# Designing a minibinder for S-adenosylmethionine decarboxylase

The target is S-adenosylmethionine decarboxylase proenzyme from Bacillota.

Target sequence: MAYSTYGRHITMDLREVAFEKLNDVRFLKEVMYEAAAQCGATVVGESFVQFSPQGVTGVLVLSESHLSIHTYPEEGFAAIDCYTCGYTVDPAVACDYLKAALGGRVVGYRALRRGSGAIEDLTTLHLAAANN

Starting binder: GTKKYTFEVEKVKPDKAKQYFFETEDFVITLFQDENETTISVSDNKNGAVGAIAISKKEKTKTFEFKNLPDLSFELKQDDKGIELIITLKLEEQ

Computed backbone of the complex, before any changes:
Amino acid sequence: MAYSTYGRHITMDLREVAFEKLNDVRFLKEVMYEAAAQCGATVVGESFVQFSPQGVTGVLVLSESHLSIHTYPEEGFAAIDCYTCGYTVDPAVACDYLKAALGGRVVGYRALRRGSGAIEDLTTLHLAAANN
Amino acid sequence: GTKKYTFEVEKVKPDKAKQYFFETEDFVITLFQDENETTISVSDNKNGAVGAIAISKKEKTKTFEFKNLPDLSFELKQDDKGIELIITLKLEEQ
Repeated sequence: MAYSTYGRHITMDLREVAFEKLNDVRFLKEVMYEAAAQCGATVVGESFVQFSPQGVTGVLVLSESHLSIHTYPEEGFAAIDCYTCGYTVDPAVACDYLKAALGGRVVGYRALRRGSGAIEDLTTLHLAAANN
Repeated sequence: GTKKYTFEVEKVKPDKAKQYFFETEDFVITLFQDENETTISVSDNKNGAVGAIAISKKEKTKTFEFKNLPDLSFELKQDDKGIELIITLKLEEQ
């Protein structure tokens, strides 16, 4: 049984992303739409802005909530967040796709559960190396 | 050859959930669990591919692969104490 107000919200910051990826609104729109498709979300609206001299802000409105990106190409930096309501769309899939498509290094990450009247931090970060 | 990664996490208490982010040089994994399910998302740092699966806590063992991540294979074991995820990466020279 799903509660109507429950959702999971992921924020992810990337650094060391190529300038040309972060300053290309067409490319960013394309990968954002693919991220939504990979997690099974339905896109119902969008807003993308290419700034001068550089930088992109993009938001997809999803029937399940949203996916957004803000880029700082001169710093190799992107701020990403994905919020989905319910249990059928996993925001981690969208964020993991964007990490793969953009490359770079994850420098910040939080996963939150919302909707119960408290915001719960679900996050545990772990770095691992191969053991064989 | 191969690389093998083992991730172990404790089972969550009833009404709790946890999400784990594991980063390696070859891939990123997000593991989410609550009392009913374990969900795994993986992204390949090399090819830009992603795979995801949701596994009921009733399934004590599960092996799986993703078609778009052919170099990775996965074995999940879970019981009342926790979850063990073993990931095998096949290495190919380029």

Every structure and effect described here comes from a computer model of the interface, and none is measured.

## The binder's sheet and the loop before strand 2

Round 1. What happens when binder Ala17 goes to Gln and Phe21 to Ala?

Prediction: Binding is much weaker than for the starting design, which remains the baseline. The variant cannot be placed reliably. In the baseline, Ala17, in a loop, touches target Leu122. Phe21, on strand 2, rests against target Val106, Tyr109 and Leu125 while its backbone pairs with target Thr124 and His126. Losing this ring plausibly empties a hydrophobic patch, though the edits are not tested separately.

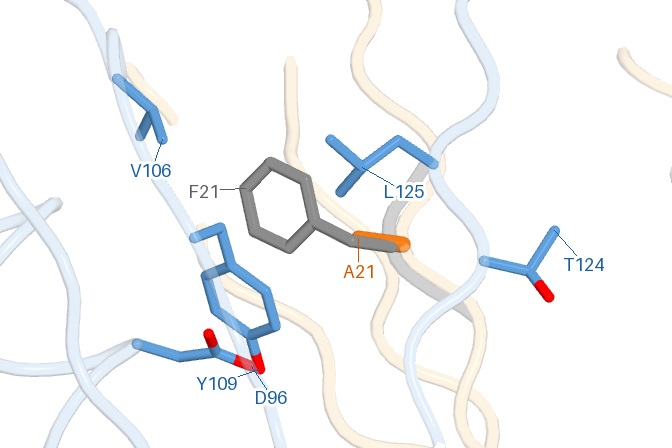
Phe21 to Ala, overlaid on the baseline pose near target Val106, Tyr109 and Leu125, with the old side chain gray, the new one orange and target residues blue. Throughout, dashed lines are the polar contacts of just the one model drawn; only those that persist from model to model count as bonds in the text.

Round 2. On binder strand 3, what comes of Thr30 to Tyr and Phe32 to Gln?

Prediction: The variant underperforms badly in silico. Its position on the target becomes uncertain. Baseline Thr30 touches target Ala92 and hydrogen-bonds to target Asp96, while Phe32 lies against target Arg8 and Leu122. Tyrosine may crowd the first site, and glutamine lacks the flat nonpolar face offered at the second.

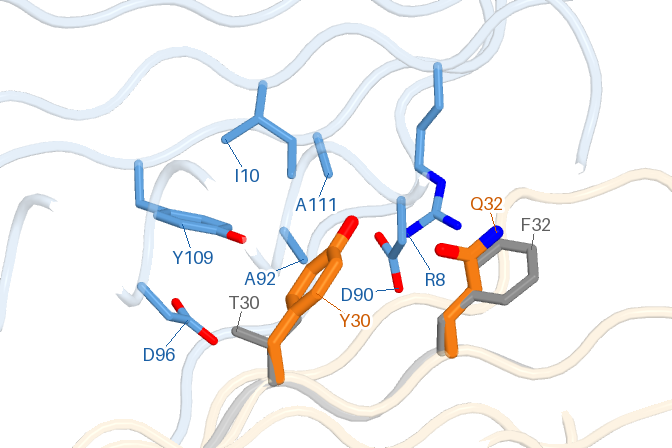
Thr30 to Tyr and Phe32 to Gln, overlaid on the baseline pose near target Arg8, Ala92 and Asp96.

Round 3. How does the binder fare with Gln19 to Val, Ser43 to Ala and Asp71 to Asn?

Prediction: Binding is much stronger, and all three edits enter the baseline. Val19 gives up glutamine's hydrogen bonds to target Arg8 and Tyr109 but keeps the contacts with target Ala111 and Leu122, along with the backbone pairing. Valine favors strands and may suit these nonpolar neighbors. Ala43 touches target Asp96 as serine did, and loop position 71 has no lasting contact in either form. Binder Glu23 also gains contact with target Val106. No single edit can take the credit.

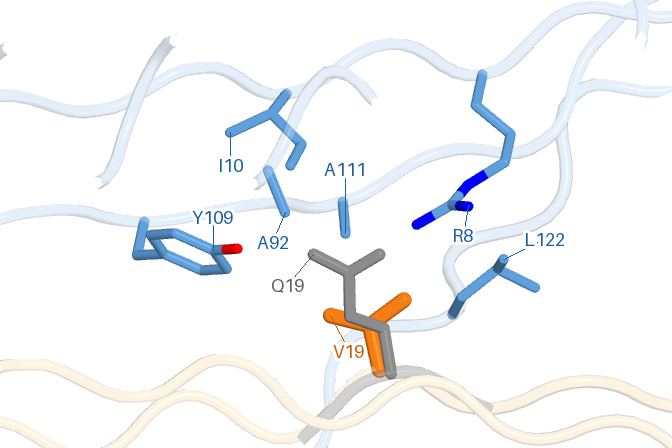
Gln19 to Val beside target Arg8, Tyr109, Ala111 and Leu122.

Round 4. What follows from binder Ala17 to Glu and Tyr20 to Gln?

Prediction: The pair outperforms the baseline in silico and is carried forward. Glu17 keeps alanine's contact with target Leu122, adds packing and a hydrogen bond with target Tyr6, and forms a salt bridge with target Arg113. Meanwhile, binder Asp15 loses its backbone hydrogen bond to that arginine. Position 20 shifts from target Thr124 to His126. Charge pairing is a plausible source of the gain, although Glu17 is not isolated.

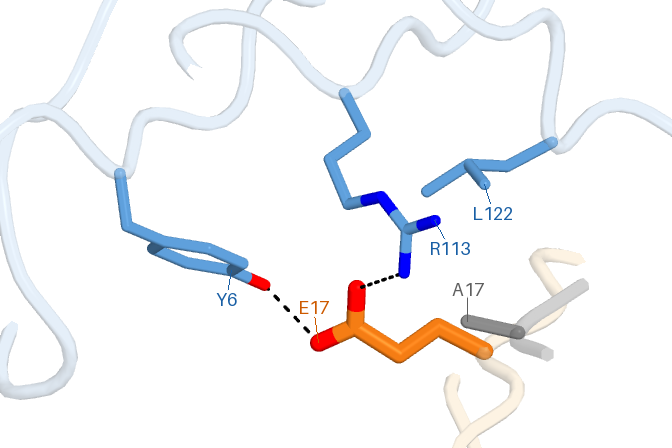
Ala17 to Glu beside target Tyr6, Arg113 and Leu122.

## Strand 2 and the face toward the target helices

Round 5. What if binder Gln20 goes to Tyr and Gly48, on strand 5, to Ser?

Prediction: Binding is essentially unchanged, and the baseline stays. Tyr20 returns from target His126 to Thr124. Ser48 rests on target Ala101, where glycine only grazed the helix. Binder Glu17 loses its contacts with target Tyr6, so small gains and losses may cancel.

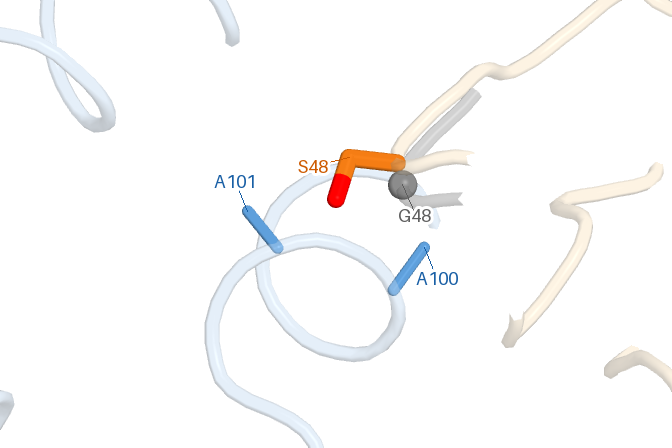
Gly48 to Ser beside target Ala100 and Ala101.

Round 6. How do Gln20 to Ala and Phe32 to Leu affect the binder?

Prediction: In silico, the variant underperforms by a wide margin. Ala20 touches target Thr124 instead of His126, Leu32 still meets target Arg8, and binder Val50 loses target Val93. These modest shifts do not explain so large a drop, though leucine cannot stack against arginine as an aromatic ring can.

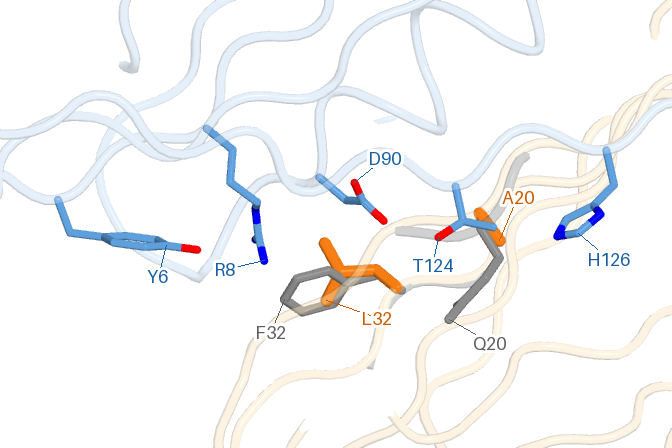
Phe32 to Leu and Gln20 to Ala with target Arg8, Thr124 and His126.

Round 7. What results from binder Glu23 to Gln, Val50 to Phe and Leu89 to Lys?

Prediction: Binding is far weaker. Gln23 retains glutamate's packing and hydrogen bond to the backbone of target Val106, and adds backbone pairing with target His126. Phe50 keeps valine's contacts with target Gln38, Val93 and Tyr97 and also reaches Asp96. Binder Val28 and Ser41 lose contact with target Asp96 and Val93, respectively, so the bulky ring may disturb the fit. Position 89, on strand 8, has no persistent target contact, but lysine could unsettle the binder's fold. The cause remains open.

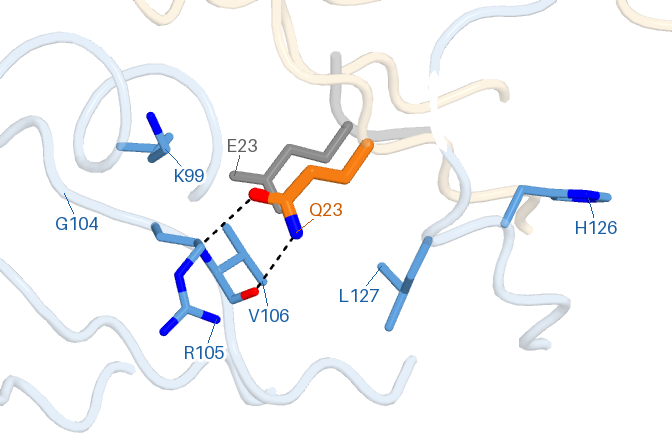
Glu23 to Gln near target Arg105, Val106 and His126.

Round 8. Where do binder Gln20 to Asn and Phe32 to Trp lead?

Prediction: Binding falls well below the baseline. No dependable binding mode emerges. Asparagine has less reach than the glutamine that touches target His126, and tryptophan may be too large for phenylalanine's place beside target Arg8.

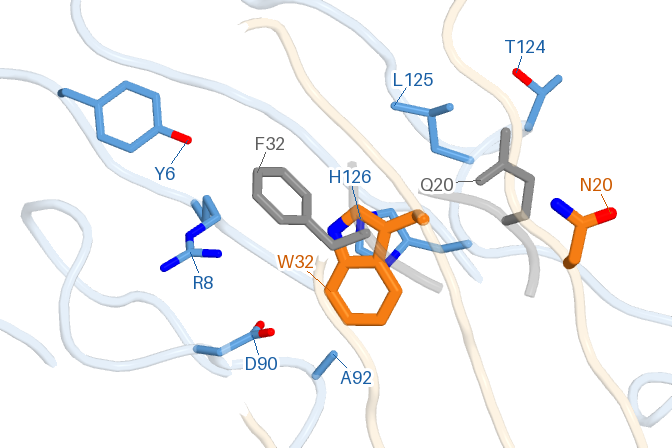
Phe32 to Trp and Gln20 to Asn with target Arg8, Thr124 and His126.

Round 9. At the two ends of binder strand 2, what do Glu17 to Phe and Glu23 to Tyr do?

Prediction: This pair heavily underperforms in silico. The model cannot settle on a complex. Phenylalanine cannot reproduce Glu17's salt bridge to target Arg113, and tyrosine is probably ill shaped to replace Glu23's hydrogen bond to the backbone of target Val106.

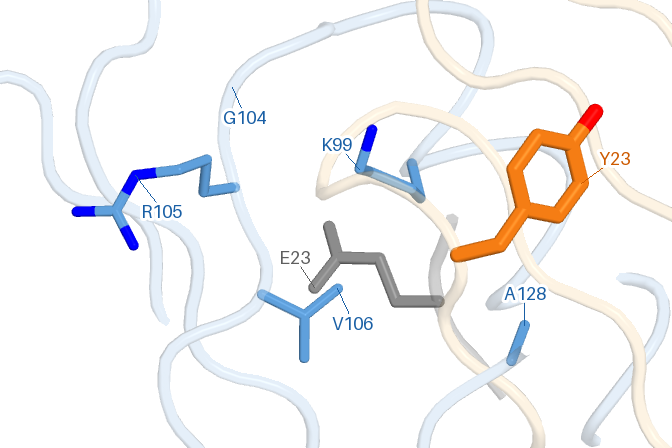
Glu23 to Tyr, overlaid on the baseline pose near target Arg105 and Val106.

## Strands 1, 2 and 5

Round 10. How does the binder respond to Lys4 to Leu, Phe7 to Trp and Ala52 to Met?

Prediction: Binding weakens sharply. The variant has no trustworthy placement. In the baseline, Lys4 and Phe7 on strand 1 meet the target's tail at Asn131 and Ala128, while Ala52 on strand 5 just brushes target Val93. Added bulk at 7 or 52 could disrupt the fit.

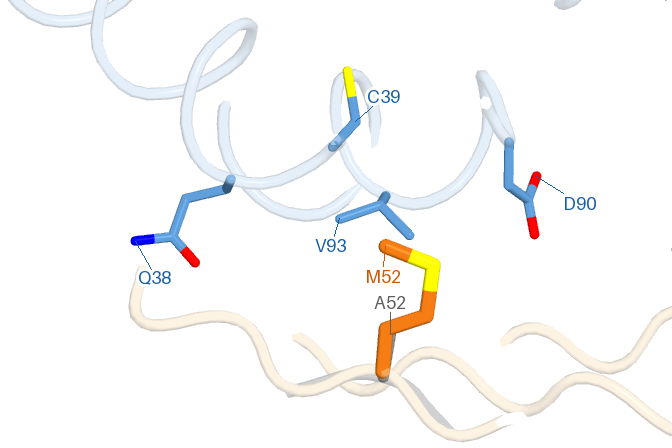
Ala52 to Met, overlaid on the baseline pose near target Gln38 and Val93.

Round 11. What about binder Phe21 to Leu with Ala52 to Ile?

Prediction: The variant greatly underperforms the baseline in silico. Its docking is unresolved. Leucine is hydrophobic but may not fill the ring's place among target Val106, Tyr109 and Leu125. Isoleucine, like methionine, may need more room than position 52 has near target Val93.

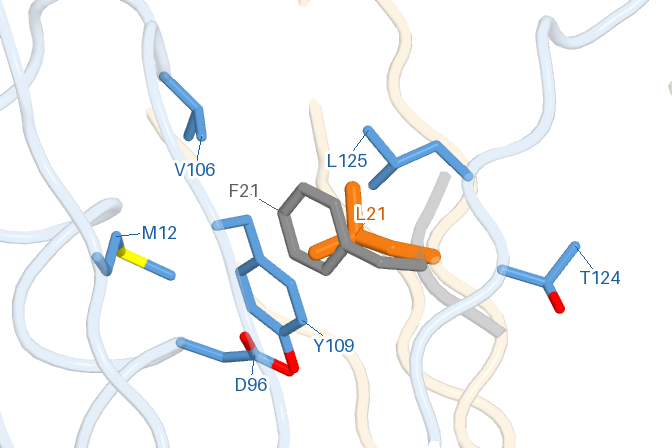
Phe21 to Leu, overlaid on the baseline pose near target Val106, Tyr109 and Leu125.

Round 12. Along binder strand 2, what is the effect of Lys18 to Gln, Gln20 to Glu and Phe21 to Pro?

Prediction: Binding is much weaker. No convincing complex forms in the model. Baseline Lys18 only skims target Leu122 and Thr124, and Gln20 touches target His126. Proline is the likeliest cause, since it removes both the ring at 21 and a backbone NH of the kind that strand pairing needs.

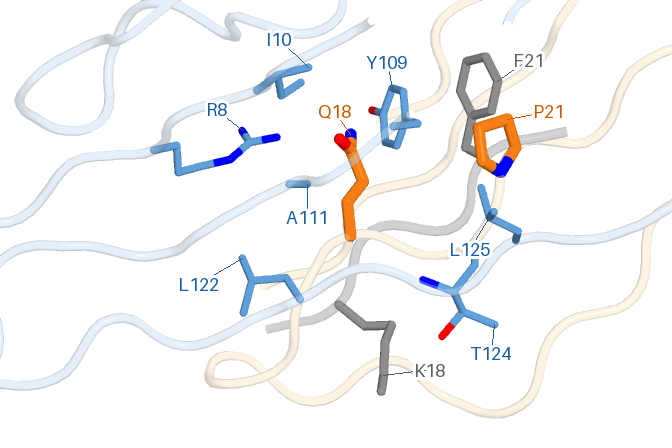
Phe21 to Pro and Lys18 to Gln, overlaid on the baseline pose near target Tyr109, Leu122, Thr124 and Leu125.

## The helix-facing surface and the paired strand

Round 13. What changes with binder Ser41 to Thr and Gly48 to Val?

Prediction: Binding is stronger, and both edits join the baseline. Thr41, on strand 4, keeps serine's contact with target Val93 and trades the hydrogen bond to target Asp96 for packing. Val48 sits against target Tyr97 and Ala101, which glycine hardly reached. Binder Val19 also gains target Tyr109. Small side chains with added nonpolar surface appear to suit this helix.

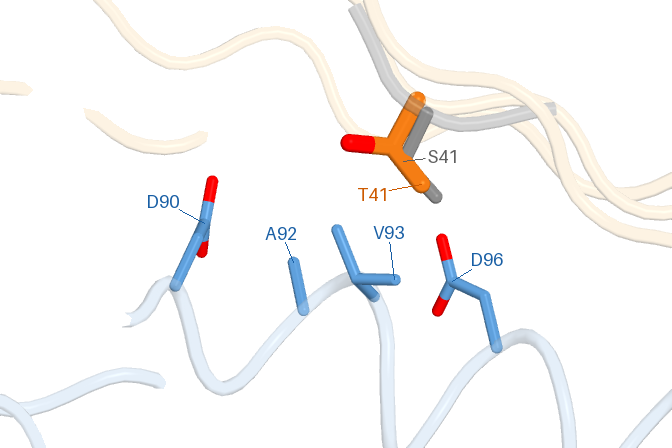
Ser41 to Thr beside target Ala92, Val93 and Asp96.

Round 14. How do binder Lys16 to Tyr, Phe21 to Leu and Glu23 to Arg fare together?

Prediction: They underperform severely in silico. The binding geometry is left uncertain. Lys16, in a loop, has no consistent contact to lose. Leu21 again removes the ring, which now also touches target Met12. Arg23 reverses the charge at the target's Val106 backbone and cannot accept a hydrogen bond through its side chain.

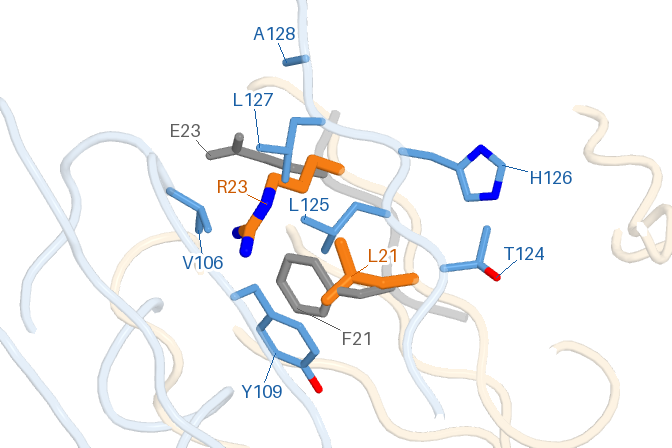
Phe21 to Leu and Glu23 to Arg, overlaid on the baseline pose near target Val106, Tyr109 and His126.

Round 15. What do Glu23 to Ala, Val28 to Ala and Phe32 to Tyr do to the binder?

Prediction: Binding drops far below the baseline. The model finds no secure arrangement. Ala23 has no side-chain group to bond to target Val106, Ala28 offers less surface than valine to target Asp96 and Lys99, and Tyr32 adds a hydroxyl near target Arg8. Any of these could contribute.

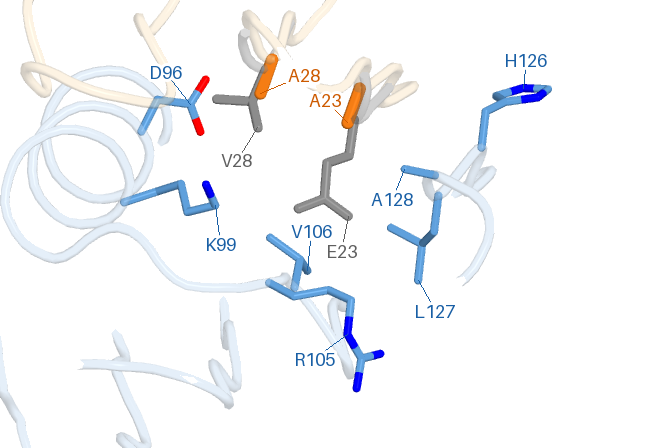
Glu23 to Ala and Val28 to Ala, overlaid on the baseline pose near target Asp96, Lys99 and Val106.

Round 16. What happens with binder Thr41 to Ser and Val48 to Ala?

Prediction: The variant is about level with the baseline in silico, and the baseline stays. Ser41 recovers its hydrogen bond to target Asp96. Ala48 keeps target Ala101 but loses Tyr97, and binder Val19 loses target Tyr109. Since Ser41 does about as well here, the gain in round 13 may owe more to replacing Gly48.

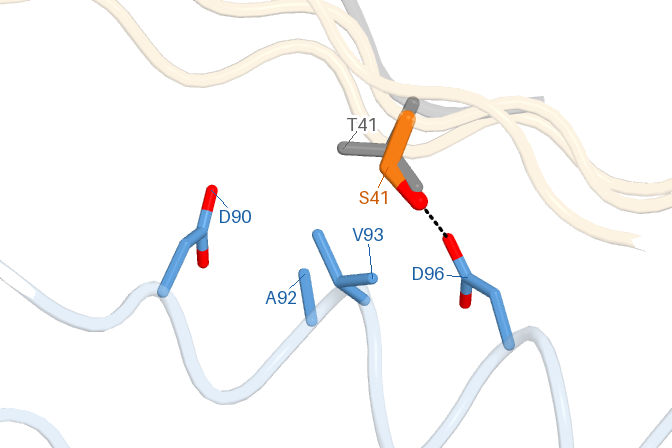
Thr41 to Ser beside target Val93 and Asp96.

## What this target wants from a binder

The best design combines the edits of rounds 3, 4 and 13. Its modelled interface is confident, and its predicted binding is much stronger than the starting design's.

Final binder: GTKKYTFEVEKVKPDKEKVQFFETEDFVITLFQDENETTITVADNKNVAVGAIAISKKEKTKTFEFKNLPNLSFELKQDDKGIELIITLKLEEQ

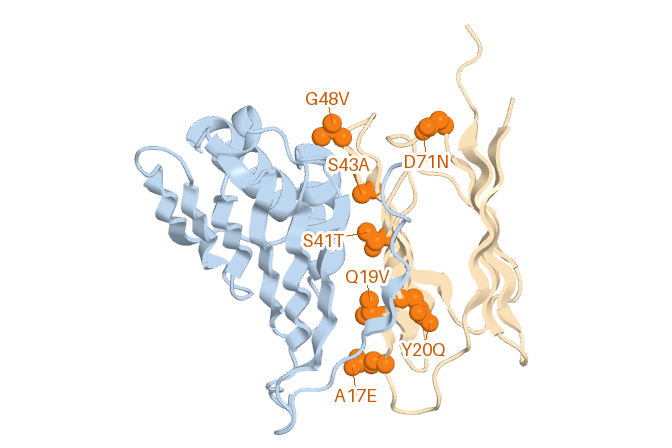
The final complex, with the target pale blue, the binder pale orange and side chains that differ from the start as orange spheres.

The predictions favor a binder strand whose backbone, at positions 19, 21 and 23, pairs with the target's strand and tail from Leu122 to Ala128. Its side chains are a compact hydrophobic Val19, an aromatic Phe21 against target Met12, Val106, Tyr109 and Leu125, and Glu23 bonded to the backbone of target Val106. Nearby, acidic Glu17 complements target Arg113, and Phe32 covers target Arg8. Binder position 20 appears to accept Gln or Tyr.

Against the target helix from Ala92 to Ala101, the predictions favor small side chains on the binder: Val28, Thr30, Thr or Ser at 41, Ala43, Val or Ala at 48, and Val50. They argue against replacing Phe21, Glu23 or Phe32, and against adding bulk at 30, 50 or 52. Because every round combines edits, these preferences for single positions remain inferences.